Tuning a nanobody against a DUF4279 protein

A proline on one of the target's loops is the landmark of this site, with the starting nanobody's framework and all three of its CDR loops gathered around it. The target is a DUF4279 domain-containing protein from Amycolatopsis, possibly just one domain of it. All structures and binding effects here are computed, and none is measured.

Target sequence: MGEIDYRTQGSWAKVSLRVPLGALSLEQVERIVGRPTDLDGRGRPSDHWWIVDFYGKEGESLERQLDLLAEMICTYREGLIEVGRQADGINVFIGWEPRRGQDSVGFDANLISSLAEIGGRIILDIMTDDCDHDCESIS

Starting nanobody: QVQLVESGGGLVQAGDSLRLSCAASGRTFKLVDMGWFRQAPGKERERVASIDIGGGYTDYADSVKGRFTISRDNAKRTLYLQMNTLKPEDTAVYYCAAEDFWDDFYWGQGTQVTVSS

Here is the predicted structure of the unmutated complex.
Amino acid sequence: MGEIDYRTQGSWAKVSLRVPLGALSLEQVERIVGRPTDLDGRGRPSDHWWIVDFYGKEGESLERQLDLLAEMICTYREGLIEVGRQADGINVFIGWEPRRGQDSVGFDANLISSLAEIGGRIILDIMTDDCDHDCESIS
Amino acid sequence: QVQLVESGGGLVQAGDSLRLSCAASGRTFKLVDMGWFRQAPGKERERVASIDIGGGYTDYADSVKGRFTISRDNAKRTLYLQMNTLKPEDTAVYYCAAEDFWDDFYWGQGTQVTVSS
Repeated sequence: MGEIDYRTQGSWAKVSLRVPLGALSLEQVERIVGRPTDLDGRGRPSDHWWIVDFYGKEGESLERQLDLLAEMICTYREGLIEVGRQADGINVFIGWEPRRGQDSVGFDANLISSLAEIGGRIILDIMTDDCDHDCESIS
Repeated sequence: QVQLVESGGGLVQAGDSLRLSCAASGRTFKLVDMGWFRQAPGKERERVASIDIGGGYTDYADSVKGRFTISRDNAKRTLYLQMNTLKPEDTAVYYCAAEDFWDDFYWGQGTQVTVSS
């Protein structure tokens, strides 16, 4: 009863940096980058990723999570460049349910440059209300 | 809570095709990674295929590459596995699995696939 179920709060964002496994094992990515995965995916559909999660325990804002991402890329720059050469890509997954009406997100030049350097790309997955167009017509 | 229900299993001959479906129901939360796992008698459960939320990254066990195709329809909240050129060694219970954005993890109850020679 004491925890807030953030899945029901409406607006939210979750940013992660992900490296697909295959060409490199989990252990190899962890060694090259110098950082353990935040989620051990064994026995899960996510068992093909090394993952860094920026949402945190406090539920950081989208903007703060992007700042943390930029800081992380800076901290592990050499390892991420090397992984970018060897792995099948580096991805920033952003799941985002924006505020109703109008919302926005900005990507500053430092983040864009950092992603380009490590060979990273952004996959932005925007969640809208389930009642696309008209909820009354769904039956 | 999310429920996953598999369908499409059955008994087929070697060389046949089957398509498995997995319907997600319950809460309206968006699922992130989804996948198919299988467990043959006396063996550990193993990953067969995985797919990310956008469908851009798929991964397959070596034993099924080129024969099986994973796909998803996010509007219908359904995961698919197209299994072509089935072999007796593909005989197993196939499980749908999913993770949400909050790292909660869900299994279906499984569907039997039996491939006779």

Residues are numbered sequentially along each chain, without an antibody numbering scheme. The proline is the target's Pro45, in a loop running from Gly43 to His48. Beside it, the target's strands present aromatic residues such as Trp49 and Phe93 among charged ones such as Lys14, Arg18 and Asp125. Each variant makes one swap in the running best and is compared with it.

1. Asp33Ile changes a CDR1 residue that forms a salt bridge with the target's Arg18, hydrogen-bonds to Trp49 and lies against Pro45 and Ser46. With this swap, the binder ends up binding better in the prediction. Ile33 gives up the polar bonds and rests on the target's Pro45 and Trp49, while the binder's Val32 now reaches the target's Arg18. Those two rings probably suit a hydrocarbon better than a carboxylate, which is costly to strip of water. Ile33 is carried forward.

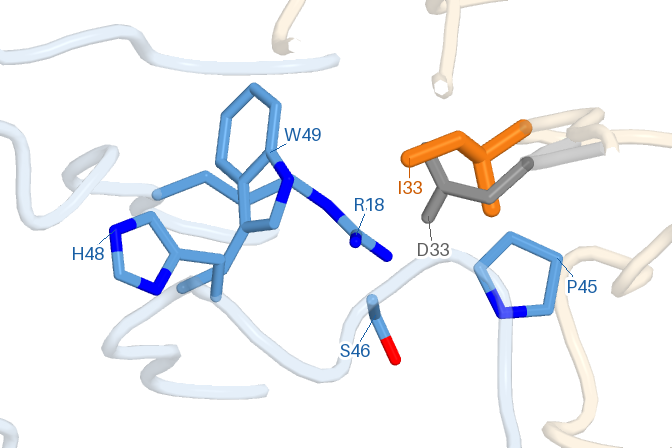
Asp33Ile beside the target's Arg18, Pro45, Ser46 and Trp49, with the old side chain gray, the new one orange and target residues blue. Dashes in these pictures mark polar contacts in a single prediction; the description keeps to bonds found in a majority of the models.

2. Next door, Val32Trp replaces a small side chain touching the target's Arg18 and Phe93. The computed verdict on this variant is an improved binder. The nanobody settles into a different position, and Trp32 keeps both partners while adding the target's Ser46, Trp49 and Ile51. The broad indole seems to fill a largely nonpolar space between loop and strands that valine leaves open. Trp32 joins Ile33 in the running best.

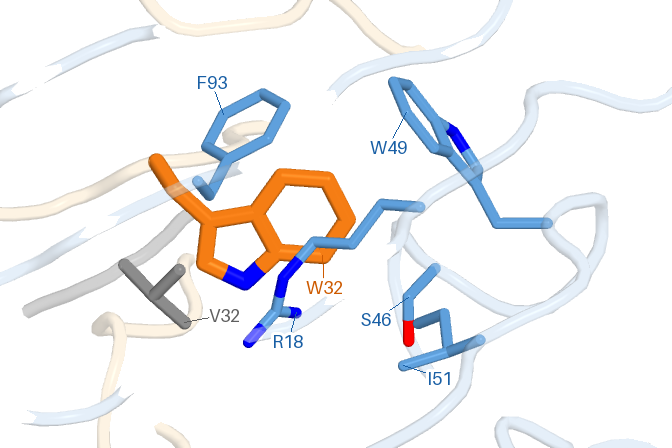
Val32Trp with the target's Arg18, Ser46, Trp49, Ile51 and Phe93.

3. Tyr57Arg alters CDR2, where the tyrosine sits against the target's Pro20, Trp49 and Asp88. There is reason to expect that this swap makes binding much weaker. The variant cannot be placed reliably on the target, so its contacts are unknown. Arginine might in principle pair with the target's Asp88, but a flexible, charged chain is probably a poor substitute for a flat ring against proline and tryptophan. Tyr57 stays.

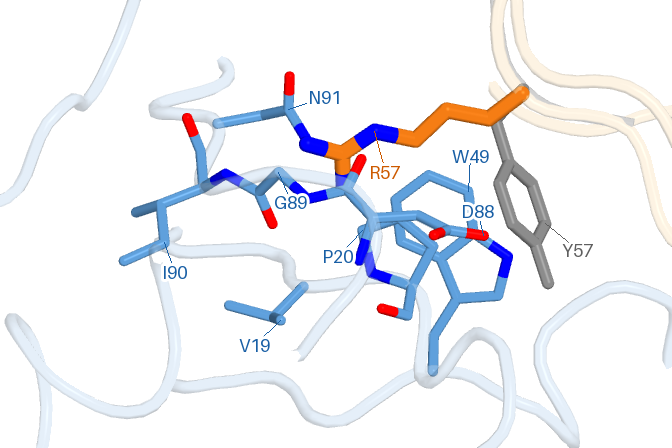
Tyr57Arg, overlaid on the earlier design's pose, near the target's Pro20, Trp49, Asp88 and Asn91.

4. Lys30His swaps a CDR1 lysine that makes a salt bridge with the target's Asp125 and leans on Met127. Binding drops sharply, according to the model. His30 retains only the target's Met127, and the nanobody moves so that its Trp32 leaves the target's Arg18, Ser46 and Trp49. Histidine is shorter and mostly uncharged, so the likely explanation is a lost ionic anchor, with consequences for the neighboring contacts. Lys30 is kept.

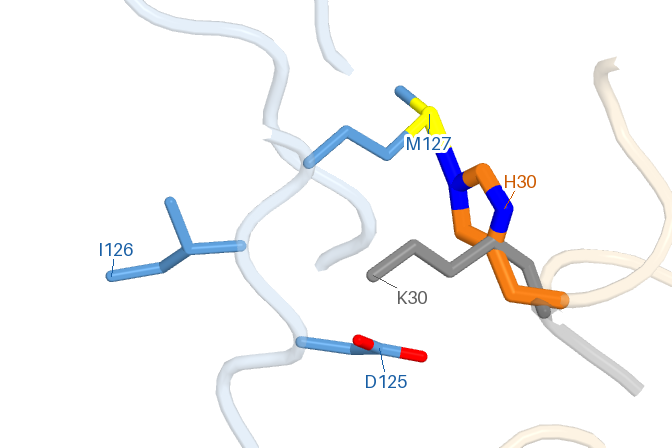
Lys30His next to the target's Asp125 and Met127.

5. Ile33Val trims one carbon from the side chain resting on the target's Pro45 and Trp49. The binder ends up with far worse predicted binding. Val33 touches the same partners, so its own contacts do not explain the size of the loss. Elsewhere, the binder's Arg47 and Asp52 lose salt bridges to the target's Asp47 and Arg121, and its Tyr57 leaves the target's Trp49. Read alongside the aspartate, this suggests that position 33 needs both nonpolar character and enough bulk. Ile33 remains.

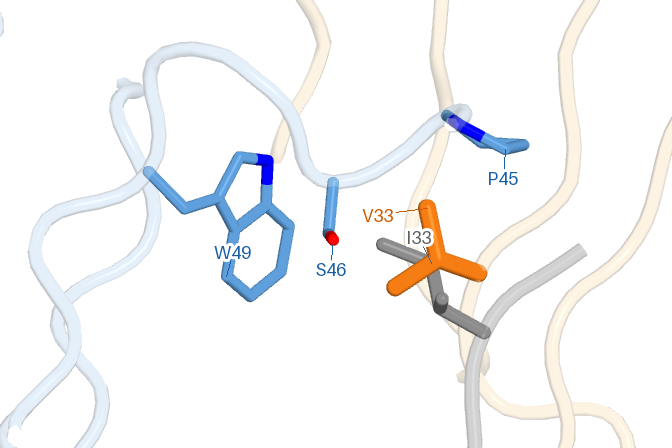
Ile33Val with the target's Pro45, Ser46 and Trp49.

6. Trp32Phe puts a smaller ring where the indole spans the target's Arg18, Ser46, Trp49, Ile51 and Phe93. The predicted verdict is a badly impaired binder. Phe32 reaches only Arg18 and Phe93 on the target, the same partners valine had, and the binder's Phe101 loses its backbone hydrogen bond to the target's Lys14. Being aromatic is apparently insufficient here, since only the larger ring system stretches across the whole patch. Trp32 is retained.

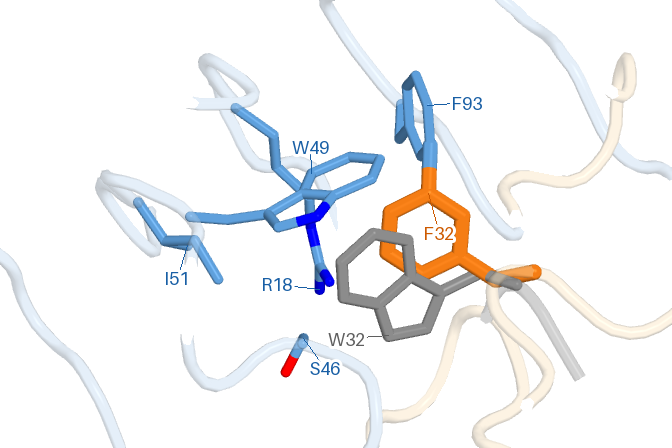
Trp32Phe among the target's Arg18, Ser46, Trp49, Ile51 and Phe93.

7. Glu99Ser shortens a CDR3 residue that lies along the target's Arg44 and Pro45, forms a salt bridge with Arg44 and hydrogen-bonds to both the backbone and side chain of Ser46. This swap is expected to make binding much weaker. No dependable binding arrangement emerges for the variant. Serine can form hydrogen bonds, but it presumably lacks the reach and charge to hold both sides of the proline at once. Glu99 stays.

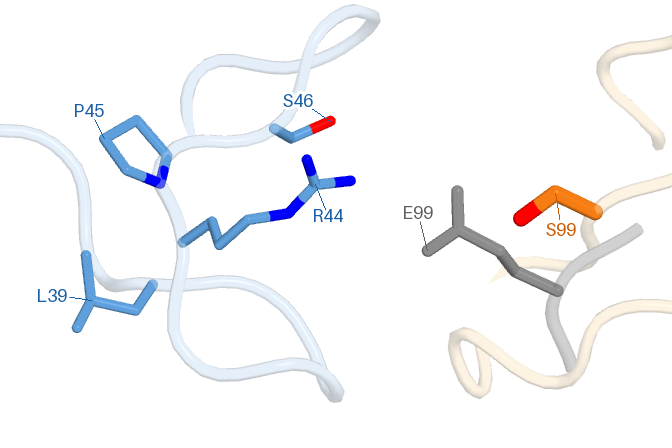
Glu99Ser at the target's Arg44, Pro45 and Ser46.

8. Phe29Ser removes a CDR1 ring that has no consistent contact with the target. Modelled binding rises. Ser29 only grazes the target's Met127, but the binder's Asp52, Tyr57 and Phe101 pick up the target's Phe93, Asp88 and Met127, respectively. Some contacts go too, including salt bridges to the target's Arg18 and Arg121. The serine's own contact does not account for the gain; perhaps a smaller residue lets CDR1 settle differently. Ser29 enters the running best, alongside Trp32 and Ile33.

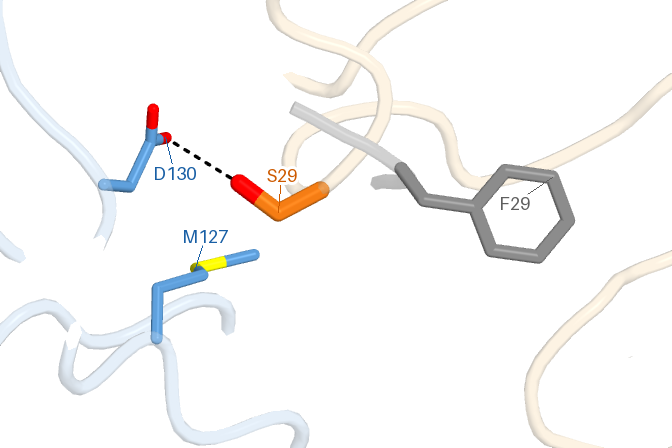
Phe29Ser near the target's Met127 and Asp130.

9. Trp102Asp exchanges a CDR3 indole lying against the target's Trp12, Lys14 and Tyr55 for a small acid. The binder is predicted to bind about as well as before. Asp102 merely brushes the target's Trp12 and Lys14, while the binder's Lys30 and Phe101 gain contacts with the target's Met127 and Arg18. Either these gains compensate or the indole contributes less than its size suggests. With no clear advantage to the swap, Trp102 is kept.

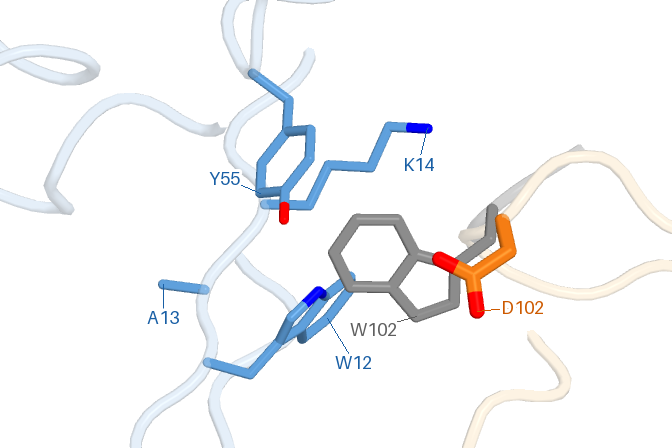
Trp102Asp beside the target's Trp12, Lys14 and Tyr55.

10. Leu31Ile moves the branch point of a CDR1 side chain that only skims the target's Asp125. The computed verdict is an equivalent binder. Ile31 makes the same faint contact, and nothing else changes at the interface. Two similar side chains probably serve equally well when so little of either meets the target. Leu31 stays.

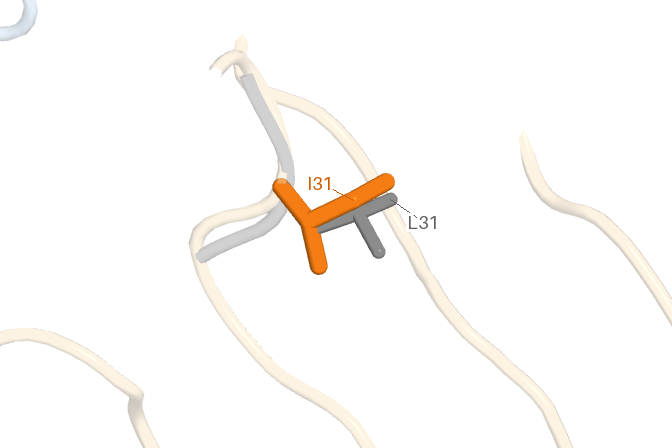
Leu31Ile, with no target residue close enough to be drawn.

11. Phe101Ser takes away a CDR3 ring that covers the target's Phe93, Gly95, Asp125 and Met127, from a residue whose backbone hydrogen-bonds to Lys14. There is reason to expect much weaker binding. Ser101 hydrogen-bonds to the target's Asp125 and, through its backbone, to Arg18, but the nanobody is repositioned and loses links to the target's Asp47, Asp88 and Phe93. Glycine's missing side chain probably leaves room on the strand for a flat ring, whose burial the new polar bonds cannot replace. Phe101 remains.

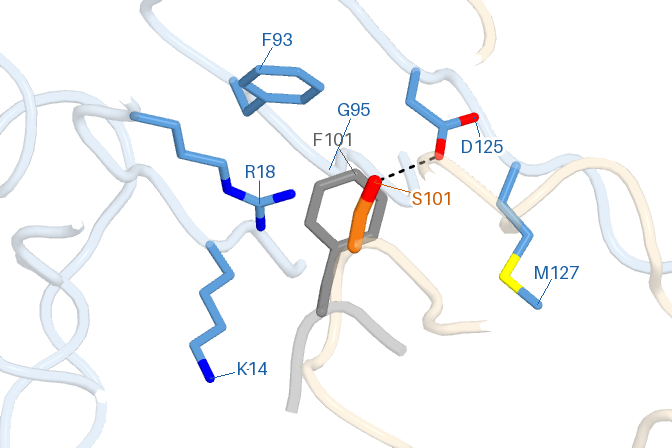
Phe101Ser with the target's Lys14, Arg18, Phe93, Gly95, Asp125 and Met127.

12. Asp59Ile changes a CDR2 residue in marginal contact with the target's His48. Binding drops, by the model's estimate. Ile59 sits more fully against that histidine, while the binder's framework Phe37 loses the target's Gly43. The contacts give no clear explanation, though a position at the rim, likely exposed to water, may suit a polar side chain. The same exchange that helps at position 33 does not transfer here, and Asp59 is kept.

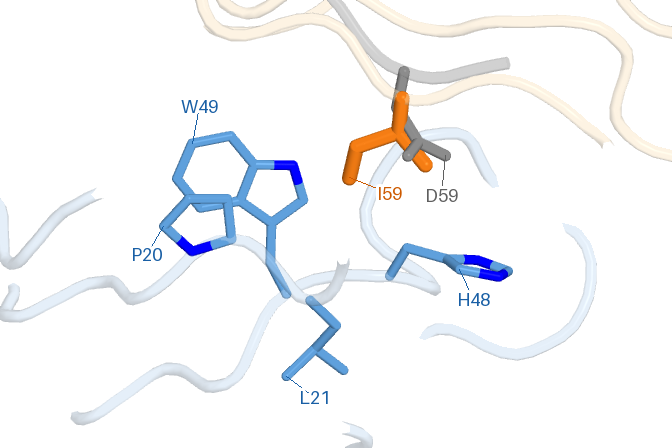
Asp59Ile near the target's Pro20, His48 and Trp49.

13. Gly26Asn adds a side chain at a CDR1 position with no lasting target contact. The binder ends up with about the same predicted binding. Asn26 also stays clear of the target, and the only addition is a contact between the binder's Lys30 and the target's Met127. There seems to be room for asparagine but nothing for it to hold. Gly26 stays.

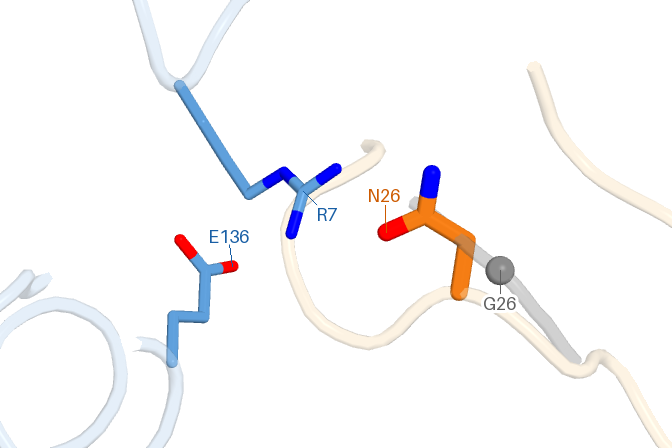
Gly26Asn with the target's Arg7 and Glu136.

14. Met34Pro replaces a residue at the end of CDR1 that only lightly touches the target's Pro45. The predicted verdict is a severely impaired binder. The model finds no trustworthy placement for it, which the loss of so faint a contact hardly explains. This position usually points into a nanobody's core, and proline restricts the backbone and removes an amide hydrogen. It may therefore disturb the strand supporting the binder's Trp32 and Ile33. Met34 is retained.

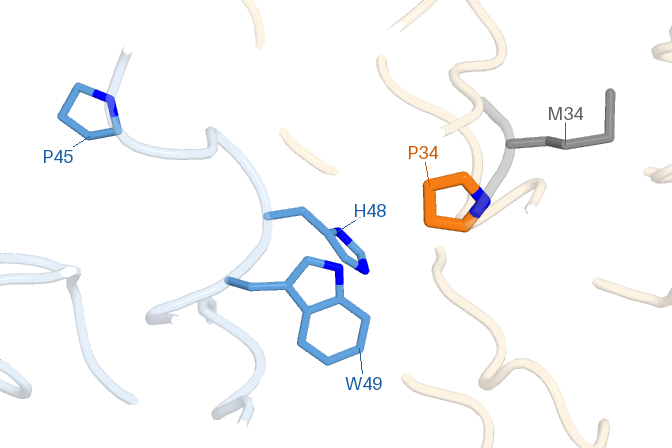
Met34Pro near the target's Pro45, His48 and Trp49.

15. Ala97Val enlarges a residue at the base of CDR3 that meets the target's Pro45. This swap is expected to make binding neither stronger nor weaker. Val97 touches the same proline and gains no other partner. The spot appears to accept either small nonpolar side chain without rewarding the extra bulk. Ala97 stays.

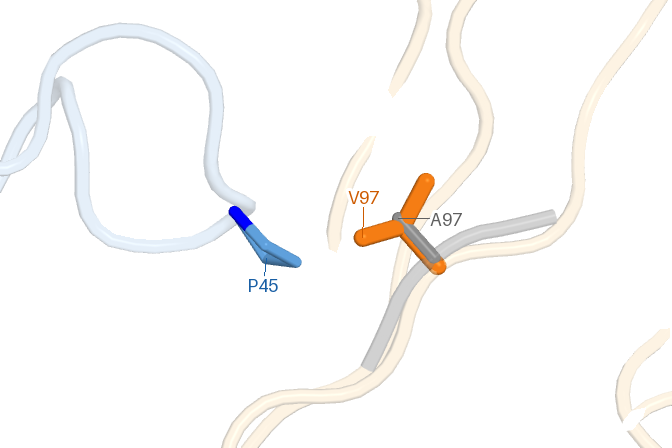
Ala97Val against the target's Pro45.

16. Arg27Asn removes a positive charge from CDR1, at a position with no stable target contact in the running best. Modelled binding holds steady. Asn27 finds no partner either, and the remaining contacts are unchanged. This side chain probably faces mostly water, where its charge matters little. Arg27 is kept.

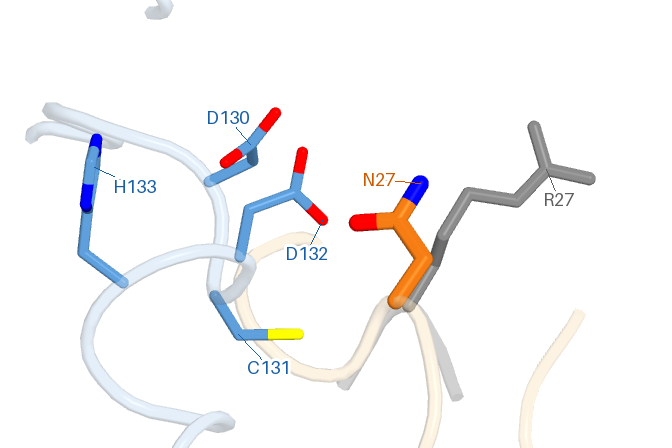
Arg27Asn with the target's stretch from Asp130 to His133.

The best design overall is variant 8, which carries Phe29Ser, Val32Trp and Asp33Ile. It is predicted to bind far better than the starting nanobody, and its interface is modelled with confidence.

Final sequence: QVQLVESGGGLVQAGDSLRLSCAASGRTSKLWIMGWFRQAPGKERERVASIDIGGGYTDYADSVKGRFTISRDNAKRTLYLQMNTLKPEDTAVYYCAAEDFWDDFYWGQGTQVTVSS

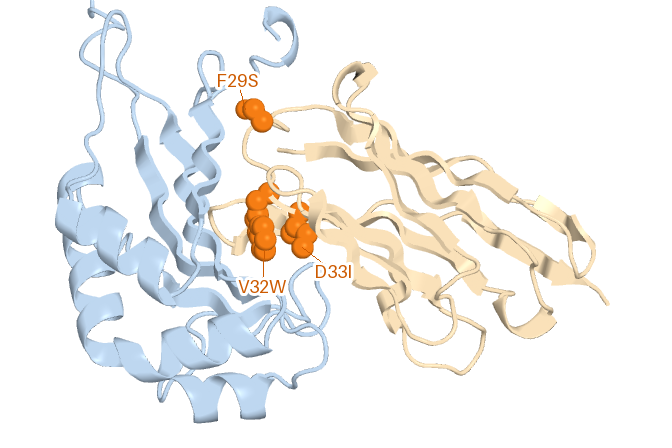
The final complex, with the target pale blue, the binder pale orange and the side chains that differ from the start as orange spheres.

The predictions favor a binder that holds the target's Pro45 loop and covers the neighboring strands with well-sized nonpolar side chains. On the binder, that means isoleucine at 33 against the target's Pro45 and Trp49, and tryptophan at 32 reaching from Arg18 and Phe93 to Trp49 and Ile51. It also means tyrosine at 57 over the target's Pro20 and Trp49, and phenylalanine at 101 over Phe93, Gly95 and Met127. Long charged side chains are favored where they have partners: the binder's Glu99 for the target's Arg44 and Ser46, and its Lys30 near the target's Asp125.

Away from these anchors, the predictions prefer serine to phenylalanine at binder position 29 and tolerate the swaps tried at 26, 27, 31, 97 and 102. They argue against shrinking the side chains at 32, 33, 99 or 101, and against histidine at 30, arginine at 57, isoleucine at 59 and proline at 34.